Antibody substitutions at the surface of a ParE-like toxin

The target is a bacterial protein containing a ParE-like toxin domain, from a type II toxin-antitoxin system.

Target sequence: MRLLETAKFQRLRKRLKDRQEHDALKEAVLRILEDPSAGKKLKGEFKDLLSYRFQVRGRARRLIYKRDGDTITLLSFGPRQGVYK

Starting antibody Fv, with heavy (HC) and light (LC) chains each numbered sequentially: VH: DVQLQESGPSLVKPSQTLSLTCSVTGDSISGKDWSWIRKFPGNRLEYMGFVMSNGSTYYNPSLKSRISITRDTSKNQYYLDLNSVTTEDTATYYCANLARGYWGQGTLVTVSA VL: DIVLTQSPATLSVTPGNSVSLSCRASQSIRMFLHWYQQKSHESPRLLIKYASTLASGIPSRFSGSGSGTDFTLSINSVETEDFGMYFCQQSNTPLATFGGGTKLEIK

Structure prediction before any mutation:
């Protein structure tokens, strides 16, 4: 899959300080690139987006992305609260 | 089996437009991303741009004012137009789907007076 | 632009020996590095994706490693069909860039 990142996603990724959060995000991204349908389709105003759940030390995180053919666009990640903002 | 085949002129004069066709067989071009890549003499590869499944395009900034990538899903083809060519545009041109690792055989285009 | 520098430019090897090819990025590309083989008059062939994942149908004597800026393609026990050009490609940016290539030739 081809990977695109939004400016928001890049800012969020670059602000991560914890190695384990970086590694968990890396693994989540690789999972989506291997299986773009692994995320759950969102409803309502976000109906074109998918949400992939992953964990960092047992804490839930979401990776928000969309798929257009062979391209995955990463939009946001973080705890469930506020990840769509 | 998905196969990509480039076609078009092998010789183009300076200042003209280079137009190439990529014909895709074995699958539909709909729902996929399609690229043009060129290899210069001396083996340097340059990624020229791509068209996404949704019709959006991304072009190399060095080519942005000169390049156009389009497609015709009814013919299962996509196209390269490169305007105002010079001898520096002499290269082997490939159509490709990089996400899947598929490449055409390449076509040599020489730009010469 | 992200520049990929491949070394060596040419590598001469006797079949049966093992080799390593280097690709270095001018800035971090995380794990978004891919390896291709291209033989004379043939289309490029994907070998390794995402630094270390073997592409479908590729022999296990090929392997990839690295992350960030330094990446390696290894060929364990080179066979006669392995001679040709090898190049790396990054996908960390919307527009890919390519290394200059390493020619693998018989010693």
């Amino acid at each position: 899959m081809r990977l695109l990142e939004t400016a928001k996603f890049q800012r969020l990724r670059k602000r991560l300080k914890d190695r384990q959060e970086h590694d968990a995000l890396k693994e989540a991204v690789l999972r989506i690139l291997e299986d773009p349908s692994a995320g759950k389709k969102l409803k309502g105003e976000f109906k074109d987006l998918l949400s992939y759940r992953f964990q960092v030390r047992g804490r839930a995180r979401r990776l928000i992305y969309k798929r257009d053919g062979d391209t995955i666009t990463l939009l946001s990640f973080g705890p469930r609260q506020g990840v769509y903002k | 089996d998905v196969q990509l085949q480039e076609s078009g002129p092998s010789l183009v004069k300076p200042s003209q437009t280079l137009s190439l066709t990529c014909s895709v067989t074995g699958d539909s071009i709909s729902g996929k991303d399609w690229s043009w890549i060129r290899k210069f003499p001396g083996n340097r590869l340059e990624y020229m741009g791509f068209v996404m499944s949704n019709g959006s395009t991304y072009y190399n900034p060095s080519l942005k004012s000169r390049i156009s990538i389009t497609r015709d899903t009814s013919k299962n083809q996509y196209y390269l137009d490169l305007n105002s060519v010079t001898t520096e545009d002499t290269a082997t041109y490939y159509c490709a789907n990089l996400a899947r690792g598929y490449w055409g055989q390449g076509t040599l285009v020489t730009v010469s007076a | 632009d992200i520049v990929l520098t491949q070394s060596p430019a040419t590598l001469s090897v006797t079949p049966g020996n093992s080799v390593s090819l280097s690709c270095r990025a001018s800035q971090s590309i995380r794990m978004f590095l891919h390896w291709y083989q291209q033989k004379s008059h043939e289309s490029p062939r994907l070998l390794i994706k995402y630094a270390s994942t073997l592409a479908s149908g590729i022999p296990s004597r090929f392997s990839g490693s690295g992350s960030g800026t330094d990446f390696t393609l290894s060929i364990n026990s080179v066979e006669t069909e392995d001679f040709g050009m090898y190049f790396c490609q990054q996908s960390n940016t919307p527009l890919a860039t390519f290394g200059g290539g390493t020619k693998l030739e018989i010693k």

However plausible they seem, all structures and binding effects here are computed, not measured.

We begin with HC G31P/N97F. G31 grazes target G69 and D70, while N97 hydrogen bonds to D70. The pair may render the binder far less potent than the starting design, which remains the incumbent. No reliable pose emerges, so there are no new contacts to inspect. Proline could strain the loop and phenylalanine cannot supply the hydrogen bond, but their effects cannot be separated.

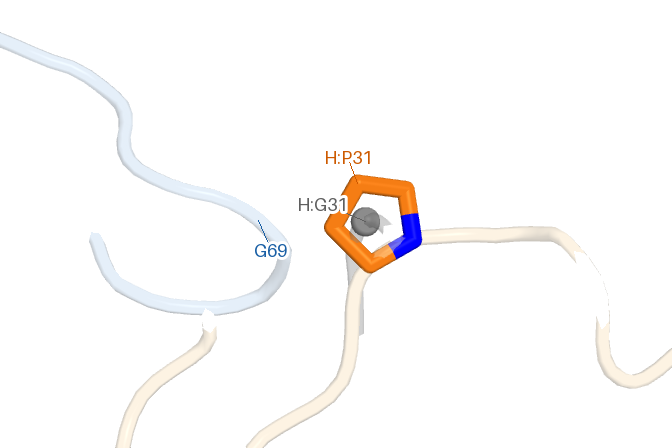
HC G31P near target G69, with the old side chain in gray, the new one in orange and the target in blue. Only one of the repeated predictions is pictured each time, with dashes for its possible hydrogen bonds; some don't hold up in repeat predictions, and the text doesn't count them.

Next comes LC R30Y/M31F, in CDR-L1. R30 forms a salt bridge with target E5 but lies against the like-charged R13, and M31 rests on target K26 and L30. Note that the pair is expected to strengthen the complex, so it becomes the incumbent. Y30 stays against R13 and F31 adds target V29, while HC M52 leaves target T71. Relief of repulsion and broader hydrophobic contact may together outweigh the lost salt bridge.

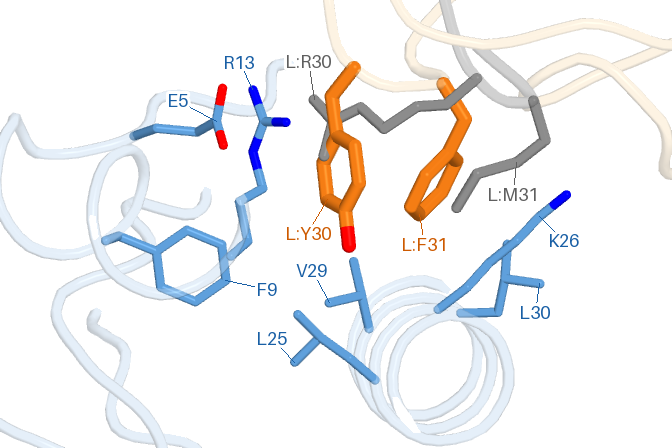
LC R30Y/M31F with target E5, R13, K26, V29 and L30.

LC F31I/S52N replaces the ring lying on target K26, V29 and L30, along with a CDR-L2 serine that skims K26. Applied to this binder, it is predicted to be detrimental to binding. I31 misses V29 and N52 finds no stable partner, although LC Y30 gains K26 and HC M52 regains target T71. Isoleucine may lack the ring's reach, but it is not tested alone.

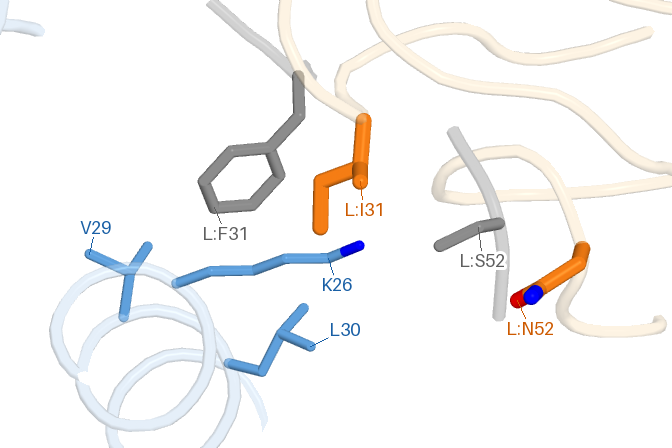
LC F31I/S52N with target K26, V29 and L30.

HC N54S/LC F31Q changes the same ring, plus a CDR-H2 asparagine with no lasting target contact. This variant may be far less potent at binding than the incumbent. The pose shifts, and although S54 hydrogen bonds to target D68, Q31 keeps only target L30. HC A99 also leaves target M1, and LC Y30 leaves target R13. A polar amide probably suits this hydrophobic helix face poorly.

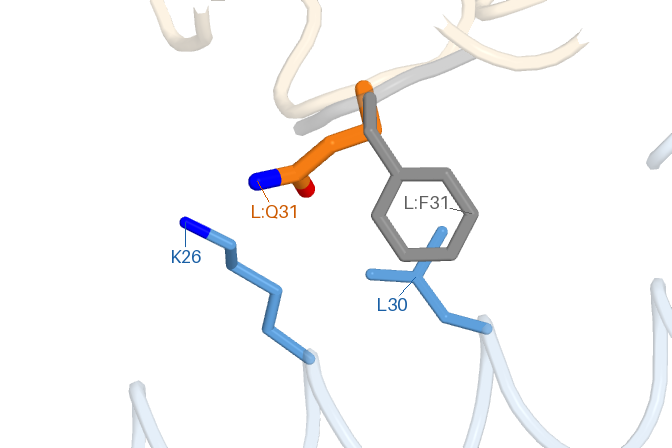
LC F31Q with target K26 and L30, the old binder superimposed on the new pose.

HC F50D puts an acid in CDR-H2 where phenylalanine lies against target R2. The substitution is expected to weaken the complex. D50 forms a salt bridge with R2, but HC D33 loses its own. The two acids may compete for one arginine, so the binder gives up ring packing merely to move a bridge.

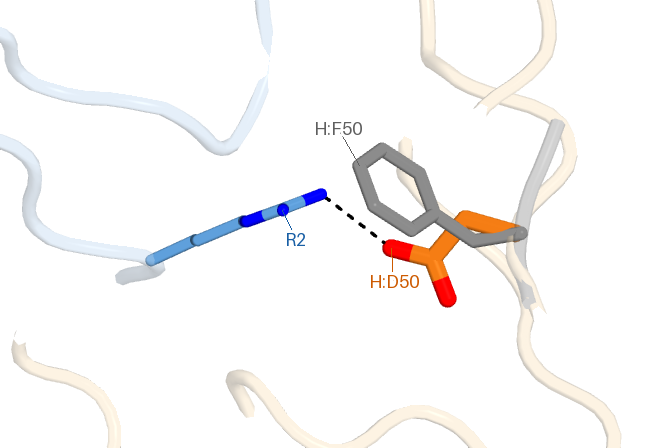
HC F50D with target R2, the old binder superimposed on the new pose.

HC A99N enlarges a CDR-H3 alanine nestled against target M1 and D70. In this binder, it is predicted to be detrimental to binding. N99 touches M1, R2 and D70 and hydrogen bonds to their backbones, so the contacts do not explain the result. Burying an amide may cost more in lost hydration than those bonds repay.

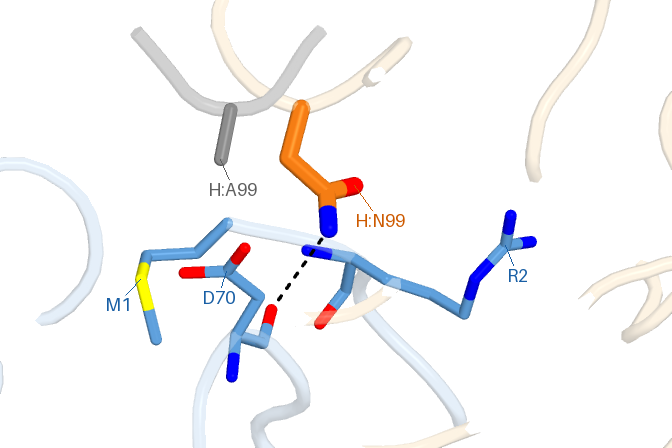
HC A99N with target M1, R2 and D70.

Now consider HC D33R/LC Y30S. D33, in CDR-H1, bridges to target R2 and hydrogen bonds through its backbone to the like-charged target D70, while Y30 leans on target R13. The pair may leave the binder far less potent than the incumbent. The complex cannot be modelled with confidence. Placing arginine near R2 and removing the tyrosine ring are both plausible causes.

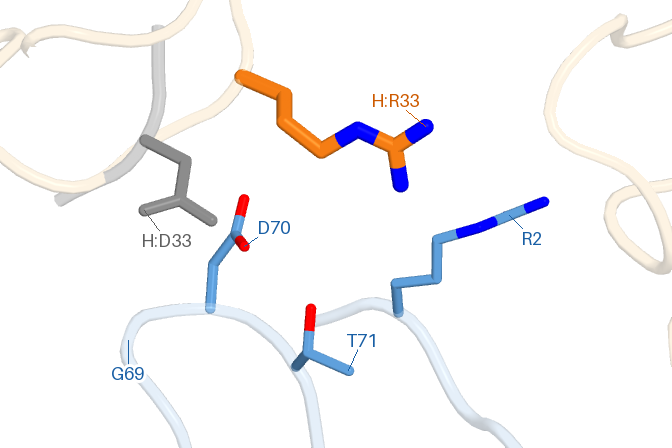
HC D33R with target R2, G69, D70 and T71.

LC P94N alters a CDR-L3 proline that touches target L4 and hydrogen bonds through its backbone to target R2. Note that it is expected to strengthen the complex, and it is carried forward. N94 only brushes R2 and L4, while LC F32 gains contact with target V29. The local contacts offer no explanation, though a freer loop might let neighbors settle.

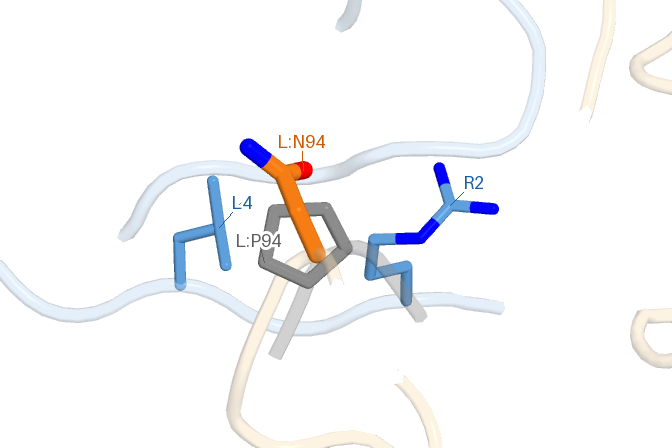
LC P94N with target R2 and L4.

HC G31R adds a long, charged side chain where glycine just reaches target G69. Applied to the incumbent, it is predicted to be detrimental to binding. R31 makes the same marginal contact, leaving the cause unclear. The loop may prefer glycine's flexibility, which would also fit the earlier proline variant.

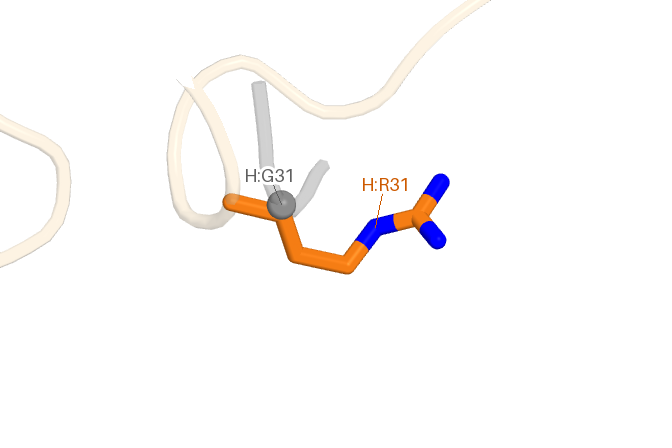
HC G31R, with no target residue near enough to be drawn.

HC R100Y/LC S91E involves both CDR3 loops. R100 forms a salt bridge with target D70 close to target R67, and S91 hydrogen bonds to the backbone of target M1 and L3. Together the substitutions may render the binder far less potent than the incumbent. Y100 touches and hydrogen bonds to D70, while E91 lies against target R2 without serine's bonds. The bridge from HC D33 to R2 and the bond from LC N92 to L3 also disappear. Glutamate may disrupt the close fit along this strand, though tyrosine could share the blame.

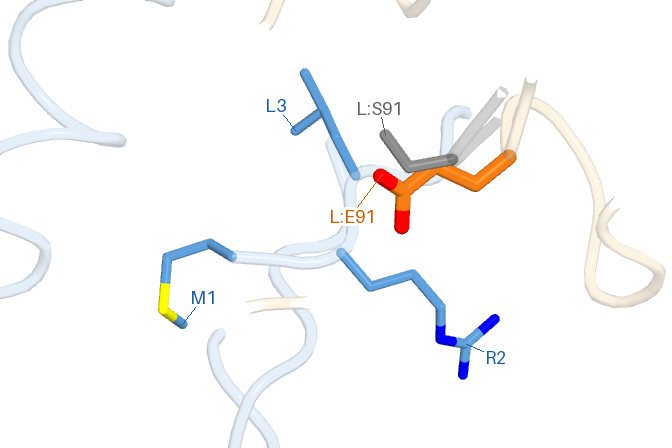
LC S91E with target M1, R2 and L3.

LC T93N exchanges a CDR-L3 threonine in only glancing contact with target R2, L3 and L4. It is expected to weaken the complex. N93 is just as peripheral, but neighboring LC N92 loses its hydrogen bond to the L3 backbone. The branched threonine may help by shaping the loop.

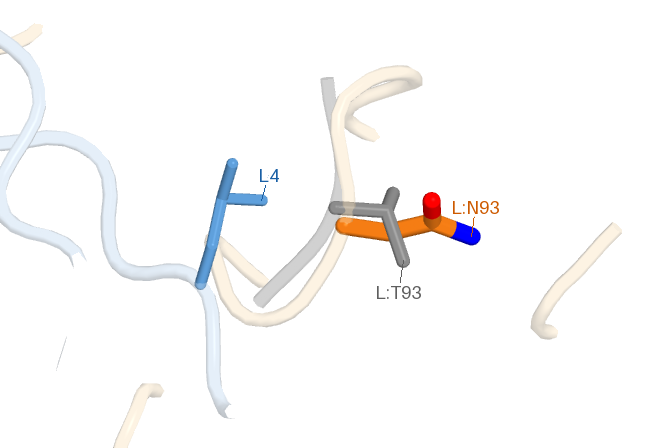
LC T93N with target L4.

HC D33L/LC S91R replaces the aspartate that engages target R2 and D70 and the serine bonded to target M1 and L3. For this binder, the pair is predicted to be severely detrimental to binding. No trustworthy pose is found. Leucine offers no polar group to a charged site, and arginine may crowd the strand or repel R2. Either could be responsible.

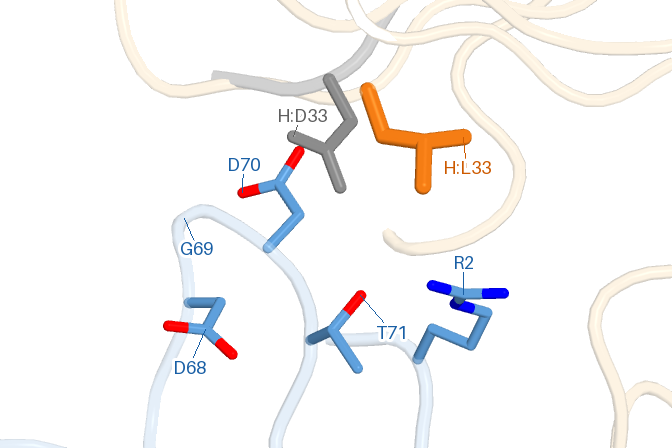
HC D33L with target R2, D68, G69, D70 and T71.

HC D33S/LC N92T changes that aspartate between target R2 and D70 again, now with an asparagine that hydrogen bonds to target E5 and the L3 backbone. The pair may render the binder more potent than the incumbent, which it replaces. S33 hydrogen bonds to D70, and T92 rests on E5 and pairs with its backbone. HC G31 and K32 gain contacts with D70, and HC S53 with target D68. The salt bridges from HC positions 33 and 100 are lost, as is the contact of LC Y50 with target L30. A small, neutral, polar residue probably lets CDR-H1 approach D70 without repulsion, but threonine may contribute too.

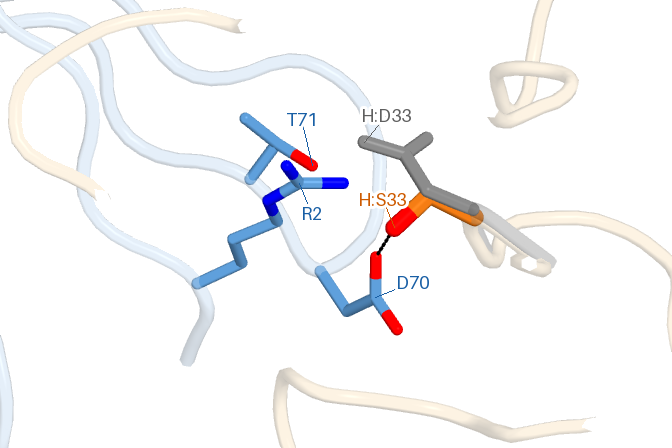
HC D33S with target R2, D70 and T71, the old binder superimposed on the new pose.

LC Y30N/T92N removes the threonine on target E5 and a tyrosine that now lies against target R13, L25 and K26, bonding to the backbone of H22 and K26. Note that this is expected to weaken the complex greatly. The variant has no dependable pose. Because earlier incumbents tolerate N92, suspicion falls mainly on the loss of tyrosine.

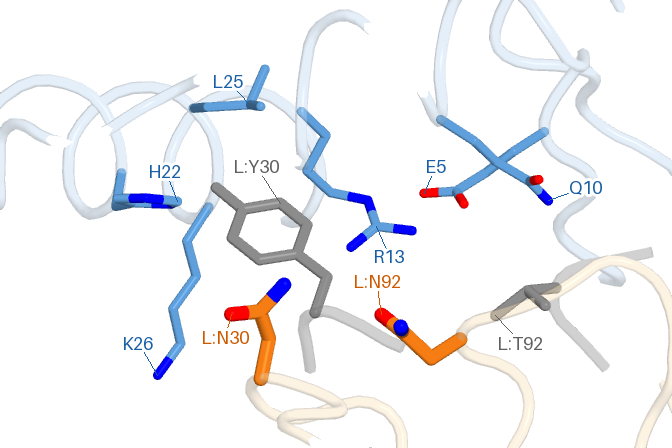
LC Y30N/T92N with target E5, Q10, R13, H22, L25 and K26.

LC Y30E/F32I replaces the same tyrosine and a phenylalanine that touches target L3, E5, V29 and L74. Applied to the incumbent, it is predicted to be strongly detrimental to binding. E30 contacts target R13 and hydrogen bonds to H22, but I32 keeps only L3. LC Q27 and S28 lose their bonds to target K14 and R13. A complementary charge and a smaller hydrophobe apparently cannot stand in for the two rings.

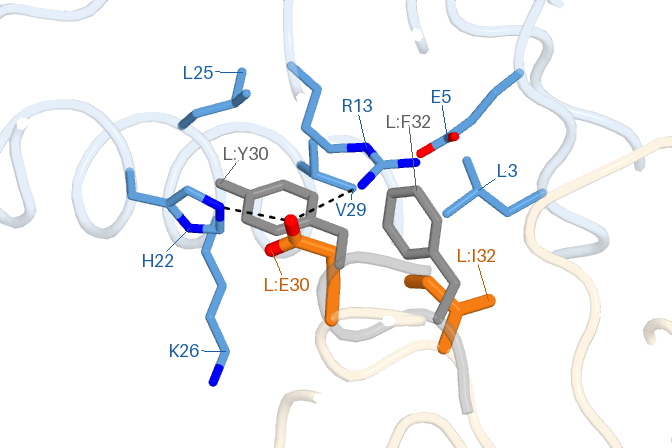
LC Y30E/F32I with target L3, E5, R13, H22 and V29.

HC F50D/LC N94P changes two partners of target R2: the ring that lies against it and the asparagine whose backbone bonds to it. The pair may render the binder more potent than the incumbent, and it is kept. D50 forms a salt bridge with R2, while P94 only skims R2 and target L4. LC T92 gains packing with target L3 and L4, HC S53 trades packing on target D68 for a bond to its backbone, and HC Y47 loses its bond to R2. Recall that F50D alone was unfavorable alongside HC D33. With serine there, D50 plausibly has the arginine to itself, although the restored proline prevents a clean attribution.

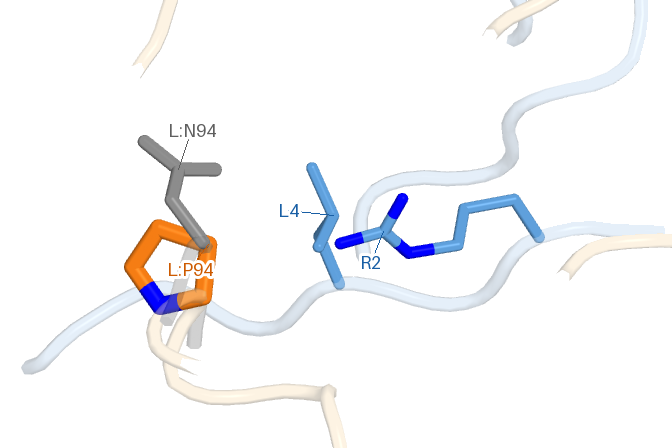
LC N94P with target R2 and L4.

This variant is the best overall, with a confidently modelled interface and far better predicted binding than the start. It carries HC D33S/F50D and LC R30Y/M31F/N92T.

Final sequence: VH: DVQLQESGPSLVKPSQTLSLTCSVTGDSISGKSWSWIRKFPGNRLEYMGDVMSNGSTYYNPSLKSRISITRDTSKNQYYLDLNSVTTEDTATYYCANLARGYWGQGTLVTVSA VL: DIVLTQSPATLSVTPGNSVSLSCRASQSIYFFLHWYQQKSHESPRLLIKYASTLASGIPSRFSGSGSGTDFTLSINSVETEDFGMYFCQQSTTPLATFGGGTKLEIK

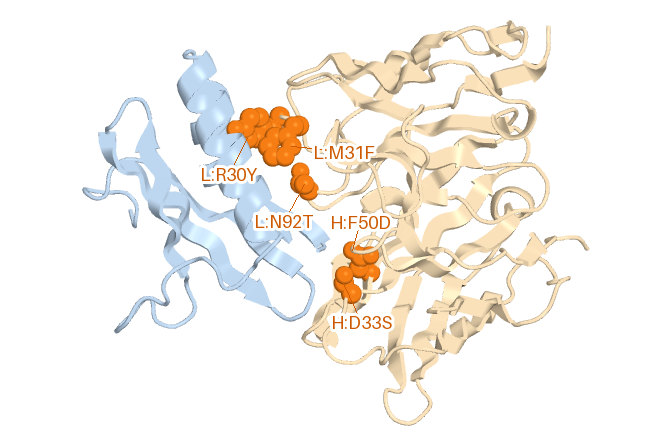
The final complex, with the target in pale blue, the binder in pale orange and side chains that differ from the start as orange spheres.

What does this target want from a binder? The predictions favor aromatic side chains at LC 30, 31 and 32, covering the target's helical surface around R13 and H22 to L30 and reaching L3 and L74. Along the target's first strand, they favor compact residues that allow backbone hydrogen bonds, namely HC A99 and LC T92, with LC S91 and T93 left in place and LC Y50 bonding to target M1. Around target D70 they favor HC G31 and neutral hydrogen bonders at HC 33 and 97. Target R2 appears best served by a single acid, at HC 50 once HC 33 is serine.

The predictions argue against shrinking the CDR-L1 rings, putting bulky residues at HC 31, HC 33 or LC 91, and offering R2 competing acids. Many of these preferences rest on paired substitutions, and each is best judged alongside its neighbors, since an added hydrogen bond or salt bridge does not by itself improve predicted binding.